A loop phenylalanine, set directly after a tryptophan, was the most distinctive residue of the site considered here. The target was the NAD-dependent protein deacylase from Herpetosiphon, and the binder was a nanobody.

Target sequence: MTELFDQGLIATLRAARSLTILTGAGMSAESGIPTFRDSLTGLWNTFEIEQVASLAGYLQQPQAVWGWYHTHRQQILAVQPNLGHVALAQLEQHISSVTLITQNIDALHQRAGSSNVIELHGTIDTIRCSAGDHGISAWPDQPDLPLCAVCGAPLRPDVVWFGERLDLAKIQAAEFASQTCDVFLAIGTSGLVAPAATFPMTARAHRARLIDLNLEDTPLSRHARHRLRGPAAQLLPALVAATWPEA

Starting nanobody: QLQLQESGPGLVKPSETLSLTCTVSGGFIESYNYSWGWIRQPPGKGLEWIGDIFFNGIAFYNPSLENRVTISVDTSKNQFSLKLSSVTAADTAVYYCARIWESPLFGPGIIVRGQGTLVTVSS

The predicted pose of the binder on its target:
Amino acid sequence: MTELFDQGLIATLRAARSLTILTGAGMSAESGIPTFRDSLTGLWNTFEIEQVASLAGYLQQPQAVWGWYHTHRQQILAVQPNLGHVALAQLEQHISSVTLITQNIDALHQRAGSSNVIELHGTIDTIRCSAGDHGISAWPDQPDLPLCAVCGAPLRPDVVWFGERLDLAKIQAAEFASQTCDVFLAIGTSGLVAPAATFPMTARAHRARLIDLNLEDTPLSRHARHRLRGPAAQLLPALVAATWPEA
Amino acid sequence: QLQLQESGPGLVKPSETLSLTCTVSGGFIESYNYSWGWIRQPPGKGLEWIGDIFFNGIAFYNPSLENRVTISVDTSKNQFSLKLSSVTAADTAVYYCARIWESPLFGPGIIVRGQGTLVTVSS
């Protein structure tokens, strides 16, 4: 018998028909991908963002910025999904509808087997034309700047840069999943960032049971019915095992 | 060109409410991409995040201040505001309003900040 988890939490998960999950940078940090602003009050200033995370900065130095992203992608490929990622994928075996909304761009959820993932900020797995809508292609995994076959402009990472709009279809899908779930699980998120910070509150307003899992309290934590404190890589496998013990 | 400007009284008596308004010009508050925040810097100390608000009215606050702070947004006036109740001398600081954006690589950060306004809490 696991005494680690409140029995109300376990009963809630066993009864859940529709689960929406939100993951933030903390989930990836446990796999060894560093976060730049881990604390509640940590905010970066804008000095570097314009060079490596804007279209204008990219086009000013496209080969150098591409090289930076190529190196960063290699760092992401060198890590593995943690047991928390695997546990979230396993939830799809027990709950009829699981939607995973992530702030992360590293694709670790998909690599762990999650099948319904909304990547709000894009992905380091694909590239697209910097000048127009000429399709999305797989990352070529090369240090040299790739060029668009249609127009000759540099190809770019398929990630959301400073000044760019989030994909409205992704936002609408995330809002719908938040409005319609009976359980909402927020994991490793700072609670500071639009629009992802609003989805747990939307779910709560539509009477979902809100669960907050993080190393420490965040601005979101006071709104959660259940609060779990510890590494997601340890807590999530234990929670799955406690909720659905193997026969 | 987006600009943020703080306005409000520079002197507030202890136990009263500090009230500031941020006026946004050269852009609009309605956006899924951004939140709108208040940050302060007490004399000789680092920056402290107070809270932020989204255009739909959902707000988040620093837990150390949450019992005393209210942030509101008026999209029709393109303004957002701060109220901090029951102030003491410890609330003396330069107050900044800001537009906050999350980078997929660097996390949340300030992309546009006002010039700041000093608010002194004194008898």

Nothing was measured in a laboratory; every structure and outcome was a computed prediction. Residues were numbered sequentially along each chain, not by an antibody scheme, and belong to the binder unless marked as the target's.

The first variant combined W101F, G109V and I110V in CDR3. The starting design had no reliable pose, so the old contacts were unknown. Against the start, predicted binding was weaker. The variant could not be placed reliably either, leaving no structural explanation.

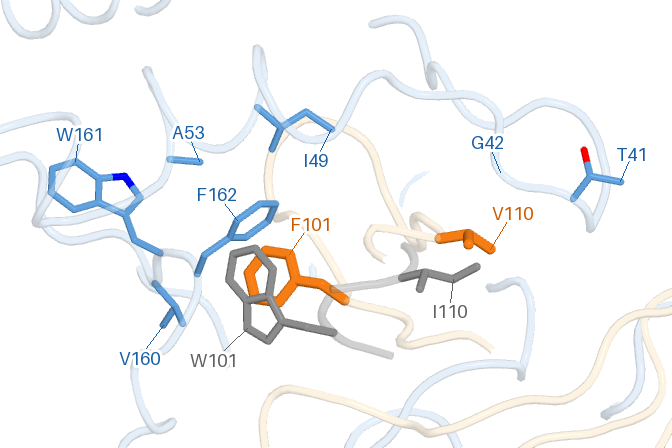
W101F and I110V near target I49, W161 and F162, with old side chains gray, new ones orange and target residues blue. Dashes in these pictures mark polar contacts in a single prediction; only those that persist from model to model count as bonds in the text.

I110N exchanged a hydrophobic CDR3 side chain, its contacts unknown, for an amide. The computed verdict was strongly beneficial, and the mutation was kept. The nanobody now had a defined pose, but N110 made no consistent contact that would explain the gain.

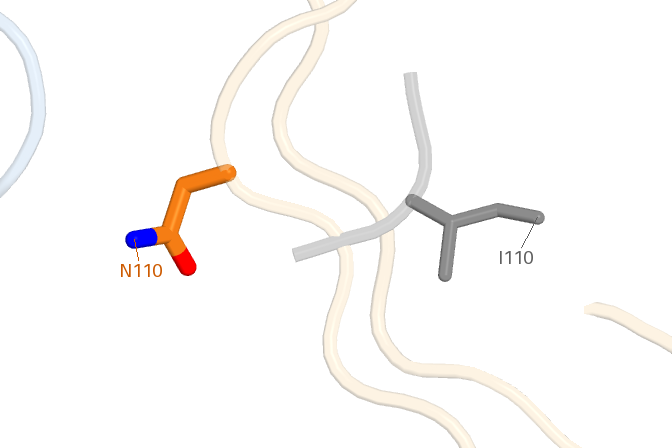
I110N, with the old binder laid onto the new pose and no target residue near enough to draw.

Next came S35F in CDR1, with E102S and I111W in CDR3. S35 had grazed target A194, E102 had rested on target V193, and I111 had no regular partner. Compared with the best design so far, modelled binding was judged better, and all three were carried forward. F35 spread across target V193, A194, A197 and T198, while S102 only brushed target V193 and W111 found no lasting contact. F54 also replaced Y32 against target P195. Covering a largely nonpolar patch with a ring plausibly helped, though no mutation was tested alone.

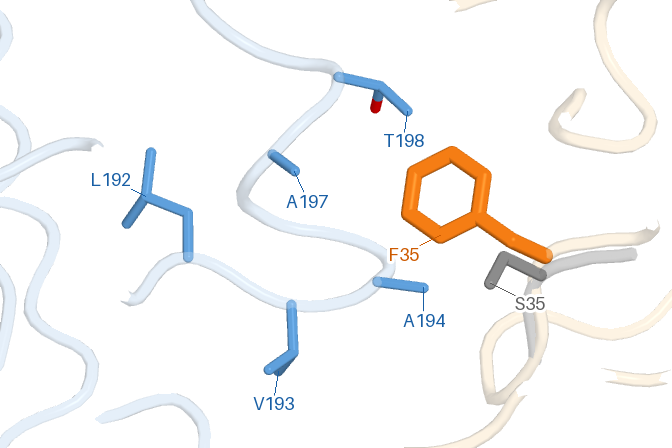
S35F beside target L192, V193, A194, A197 and T198.

N33L in CDR1 was paired with S103F in CDR3. N33 had hydrogen-bonded to the backbone of target E164; S103 had no persistent contact. With these adopted, the target was expected to be held far more weakly. No dependable pose emerged. A leucine side chain cannot hydrogen-bond, but the added bulk at 103 could also have been responsible.

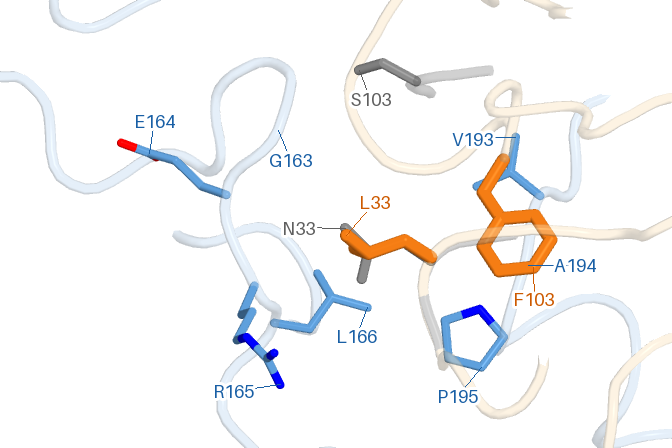
N33L and S103F laid onto the earlier pose, near target E164, L166 and V193.

F60Y in CDR2 came with L105F in CDR3. F60 had lain against target A197, M201 and P219, and L105 against target F36 and I105. Relative to the best design so far, predicted binding was much weaker. Both kept their partners. Y60 added target L220 and a hydrogen bond to the backbone of target A197, and F105 added target H121. However, P104 lost target V193 and F106 lost target W161, suggesting that local gains came at the expense of CDR3's fit.

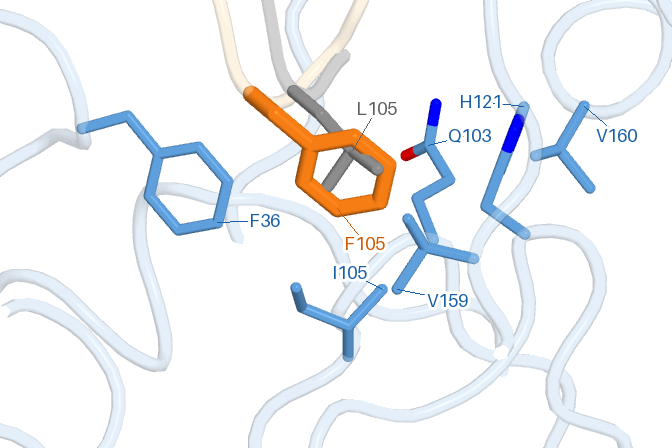
L105F among target F36, Q103, I105 and H121.

Y32L replaced a CDR1 ring that had touched target L168 and I171. The prediction was sharply detrimental. L32 reached only target I171, so the smaller side chain probably covered too little of this hydrophobic surface.

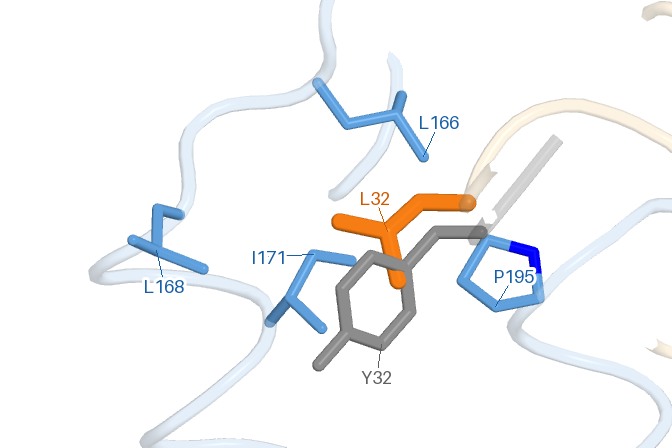
Y32L beside target L166, L168, I171 and P195.

F54Y added a hydroxyl to the CDR2 ring seated on target A194, P195 and T198. Set against the best design so far, its computed binding was far worse. Y54 kept the same partners, so the contacts did not explain the drop. One possibility was the cost of burying a hydroxyl without a hydrogen bond.

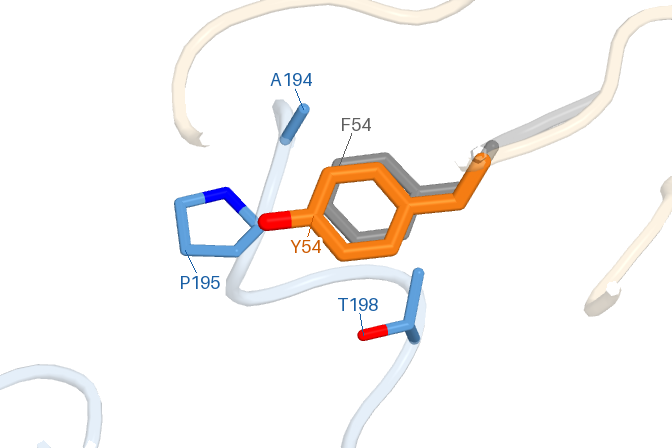
F54Y with target A194, P195 and T198.

I58V in CDR2 was combined with S103V. I58 had leaned on target T198 and M201, whereas S103 had no stable partner. Adopting the pair was predicted to loosen the hold greatly. The pose became uncertain, perhaps through lost reach at 58 or awkward branching at 103.

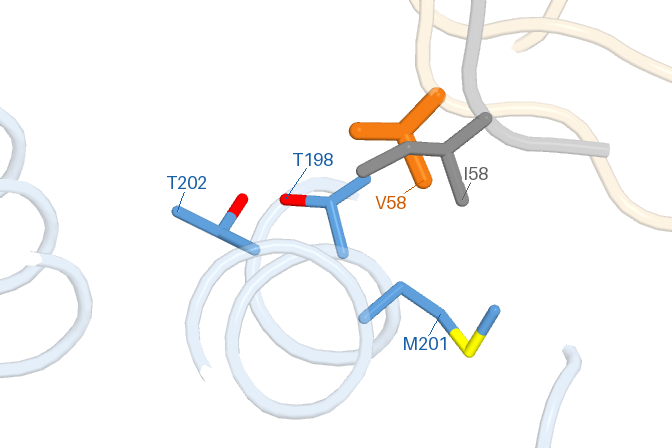
I58V near target T198, M201 and T202.

L105K put a charge where leucine had met target F36 and I105. Versus the best design so far, modelled binding was much weaker. No trustworthy pose remained. These nonpolar neighbours probably could not compensate a lysine for losing its surrounding water.

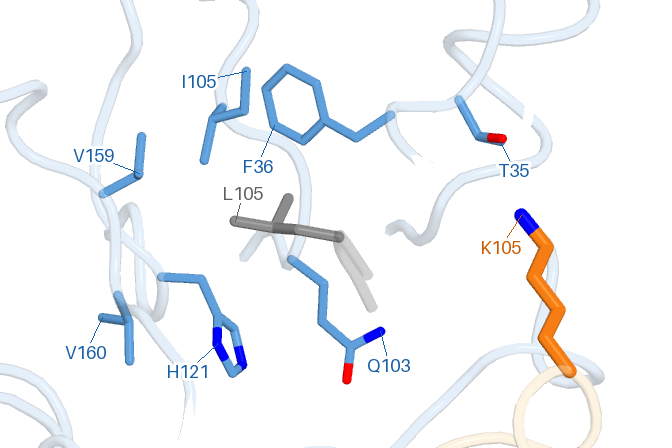
L105K laid onto the earlier pose, among target F36, I105 and H121.

F54W enlarged the ring lying on target A194, P195 and T198. The computed verdict was heavily detrimental. The nanobody could no longer be placed with confidence, possibly because the indole did not fit the space.

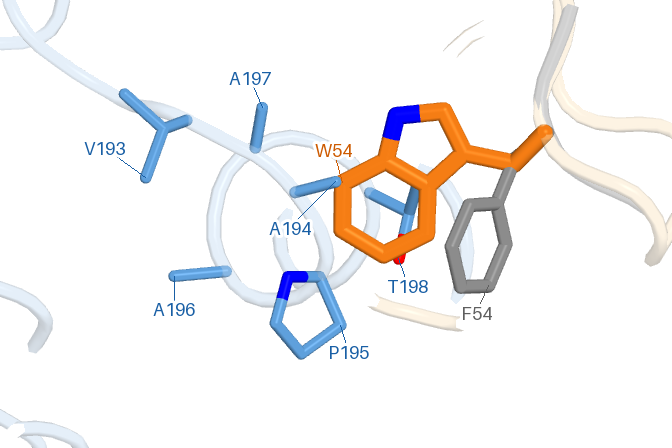
F54W laid onto the earlier pose, beside target V193 through T198.

F54V offered the same three target residues a small, branched side chain. Its predicted binding was judged far worse than that of the best design so far. The pose was again unresolved; valine presumably could not supply the broad face of a phenyl ring.

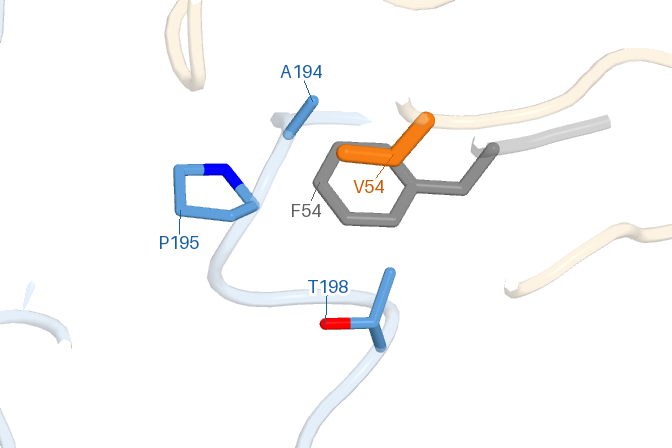
F54V near target A194, P195 and T198.

Another variant joined F35L, L105A and G109K. F35 had covered target V193, A194, A197 and T198, L105 had met target F36 and I105, and G109 had skimmed target F162. With all three adopted, a much weaker hold was expected. L35 retained only target A194, and K109 had no steady partner. A105 kept both neighbours and formed a backbone-to-backbone hydrogen bond with target F36, while N33 gained a hydrogen bond to the backbone of target L166. Lost hydrophobic bulk may have outweighed these bonds, though the mutations could not be separated.

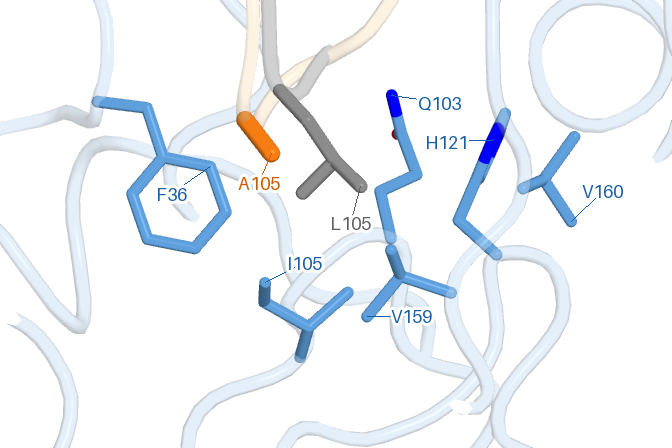
L105A among target F36, I105 and H121.

W101F, this time alone, shrank the CDR3 ring resting on target F162. Against the best design so far, predicted binding was far weaker. F101 still met target F162, but L105 lost target F36. The larger indole may have helped position the rest of the loop.

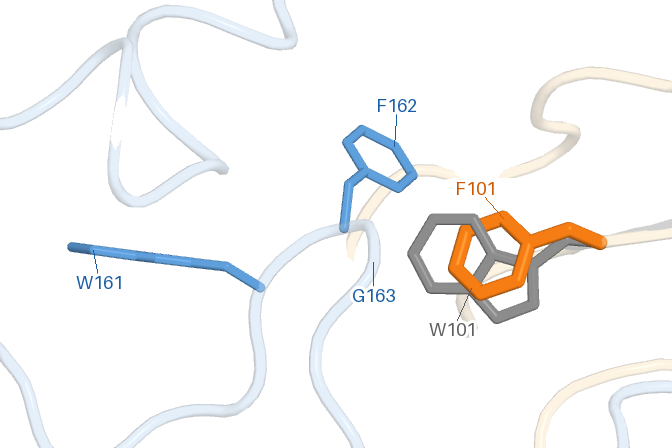
W101F beside target W161, F162 and G163.

Y32W was paired with N110I, which restored the starting isoleucine. Y32 had contacted target L168 and I171, and N110 had just reached target E50. The modelled effect was beneficial, and both were kept. The pose shifted, placing W32 on target I171 and P195, and I110 on target L43. N33 gained packing with target L166, framework W49 with target L43, and S102 with target V193. Meanwhile P104 left target Q103 and V193, and L105 left target F36. Neither mutation could be credited alone. Since removing I110 had earlier helped greatly, its value may have depended on the surrounding residues and pose.

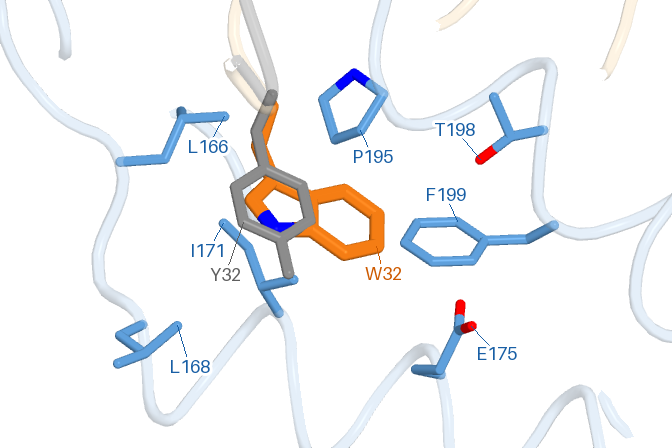
Y32W among target L166, L168, I171 and P195.

I100N, P104W and G107W all altered CDR3. I100 had brushed target L43, P104 had sat against target I105 and H121, and G107 had grazed target F36. With these adopted, the target was predicted to be held about equally tightly, so they were not retained. In a shifted pose, W104 touched target Y69, I105, H121 and V159 and hydrogen-bonded to the backbone of target V160. W107 met target F36, R37 and I49, while N100 had no regular partner. D52 and F60 gained target L192, but W49 lost target L43, and L105 traded target W68 and Y69 for target F36. Gains and losses apparently cancelled.

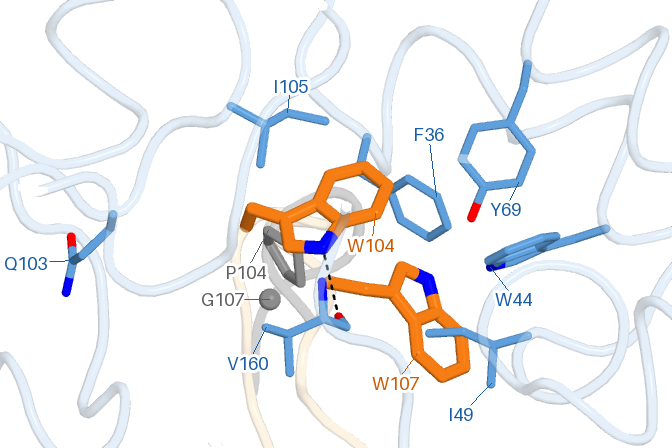
P104W and G107W with target F36, I49, Y69, I105 and V160.

F54W was then tried in the design carrying W32 and I110, where F54 still lay on target A194, P195 and T198. Versus the best design so far, computed binding was much weaker. Once more there was no reliable pose, consistent with a size limit here.

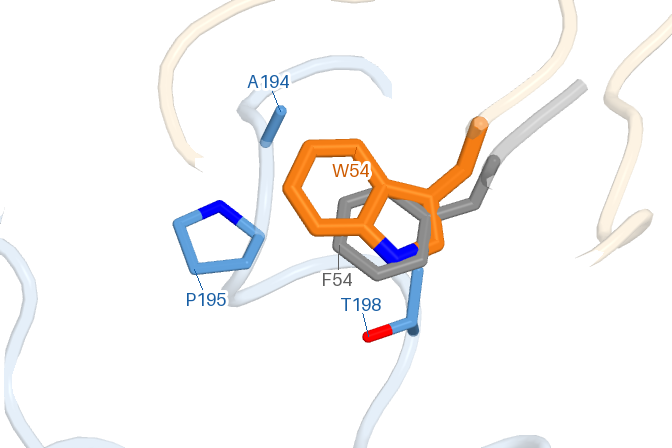
F54W beside target A194, P195 and T198.

R99S was combined with F106Y in CDR3. R99 had lightly touched target F162, and F106 had nestled against target I49, V52 and W68. The predicted verdict was strongly detrimental. S99 made no lasting contact, and Y106 lay against target F36, W44 and V52. Packing was also lost between N33 and target L166, L105 and target I105, and P108 and target F36. The hydroxyl may have redirected the ring, or the arginine may have supported the loop.

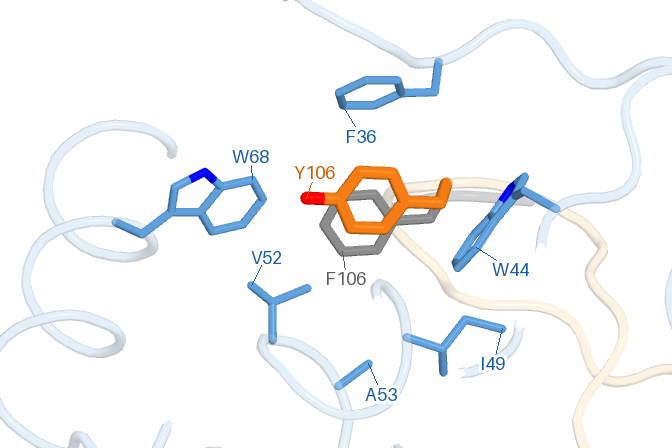
F106Y among target F36, W44, I49, V52 and W68.

The best design overall came from the Y32W and N110I variant, and differed from the start by Y32W, S35F, E102S and I111W. It had a confidently modelled interface and far better predicted binding than the start.

Final nanobody: QLQLQESGPGLVKPSETLSLTCTVSGGFIESWNYFWGWIRQPPGKGLEWIGDIFFNGIAFYNPSLENRVTISVDTSKNQFSLKLSSVTAADTAVYYCARIWSSPLFGPGIWVRGQGTLVTVSS

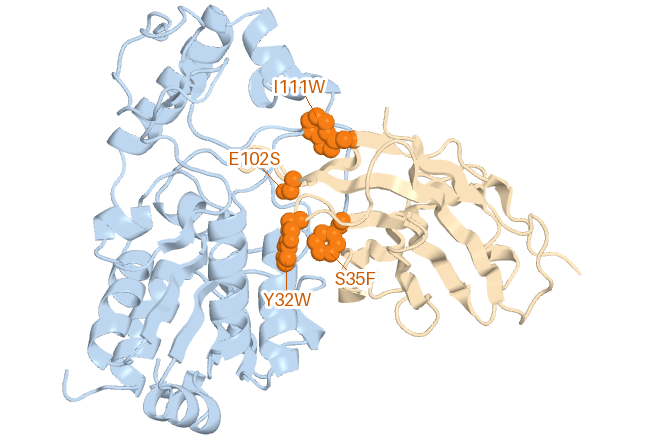
The whole final complex, target pale blue and binder pale orange, with side chains that differ from the start as orange spheres.

Overall, the predictions favored a broad hydrophobic interface. Phenylalanines at 35, 54 and 60, together with I58, covered the target stretch from L192 to M201, while W32 lay on target I171 and P195. In CDR3, the favored design placed a large aromatic at 101 on target W161 and F162, P104 on target I105 and H121, and a nonpolar leucine at 105 among target W68, Y69, H72 and I105. F106 and W111 shared target I49, P108 met target F36 and L192, and I110 joined framework W49 on target L43. Polar links came from N33, bonded to the backbone of target E164, and framework E66, in a salt bridge with target R222.

The clearest warnings came from single mutations: the predictions disfavored tyrosine, tryptophan or valine at 54, leucine at 32, a smaller ring at 101 and lysine at 105. Hydroxyls at 60 or 106, smaller side chains at 35 or 58, leucine at 33 and larger residues at 103 were suspect only as parts of combinations. The predictions favored nonpolar side chains sized to each patch, and extra contacts brought no assured benefit when neighbouring ones were lost.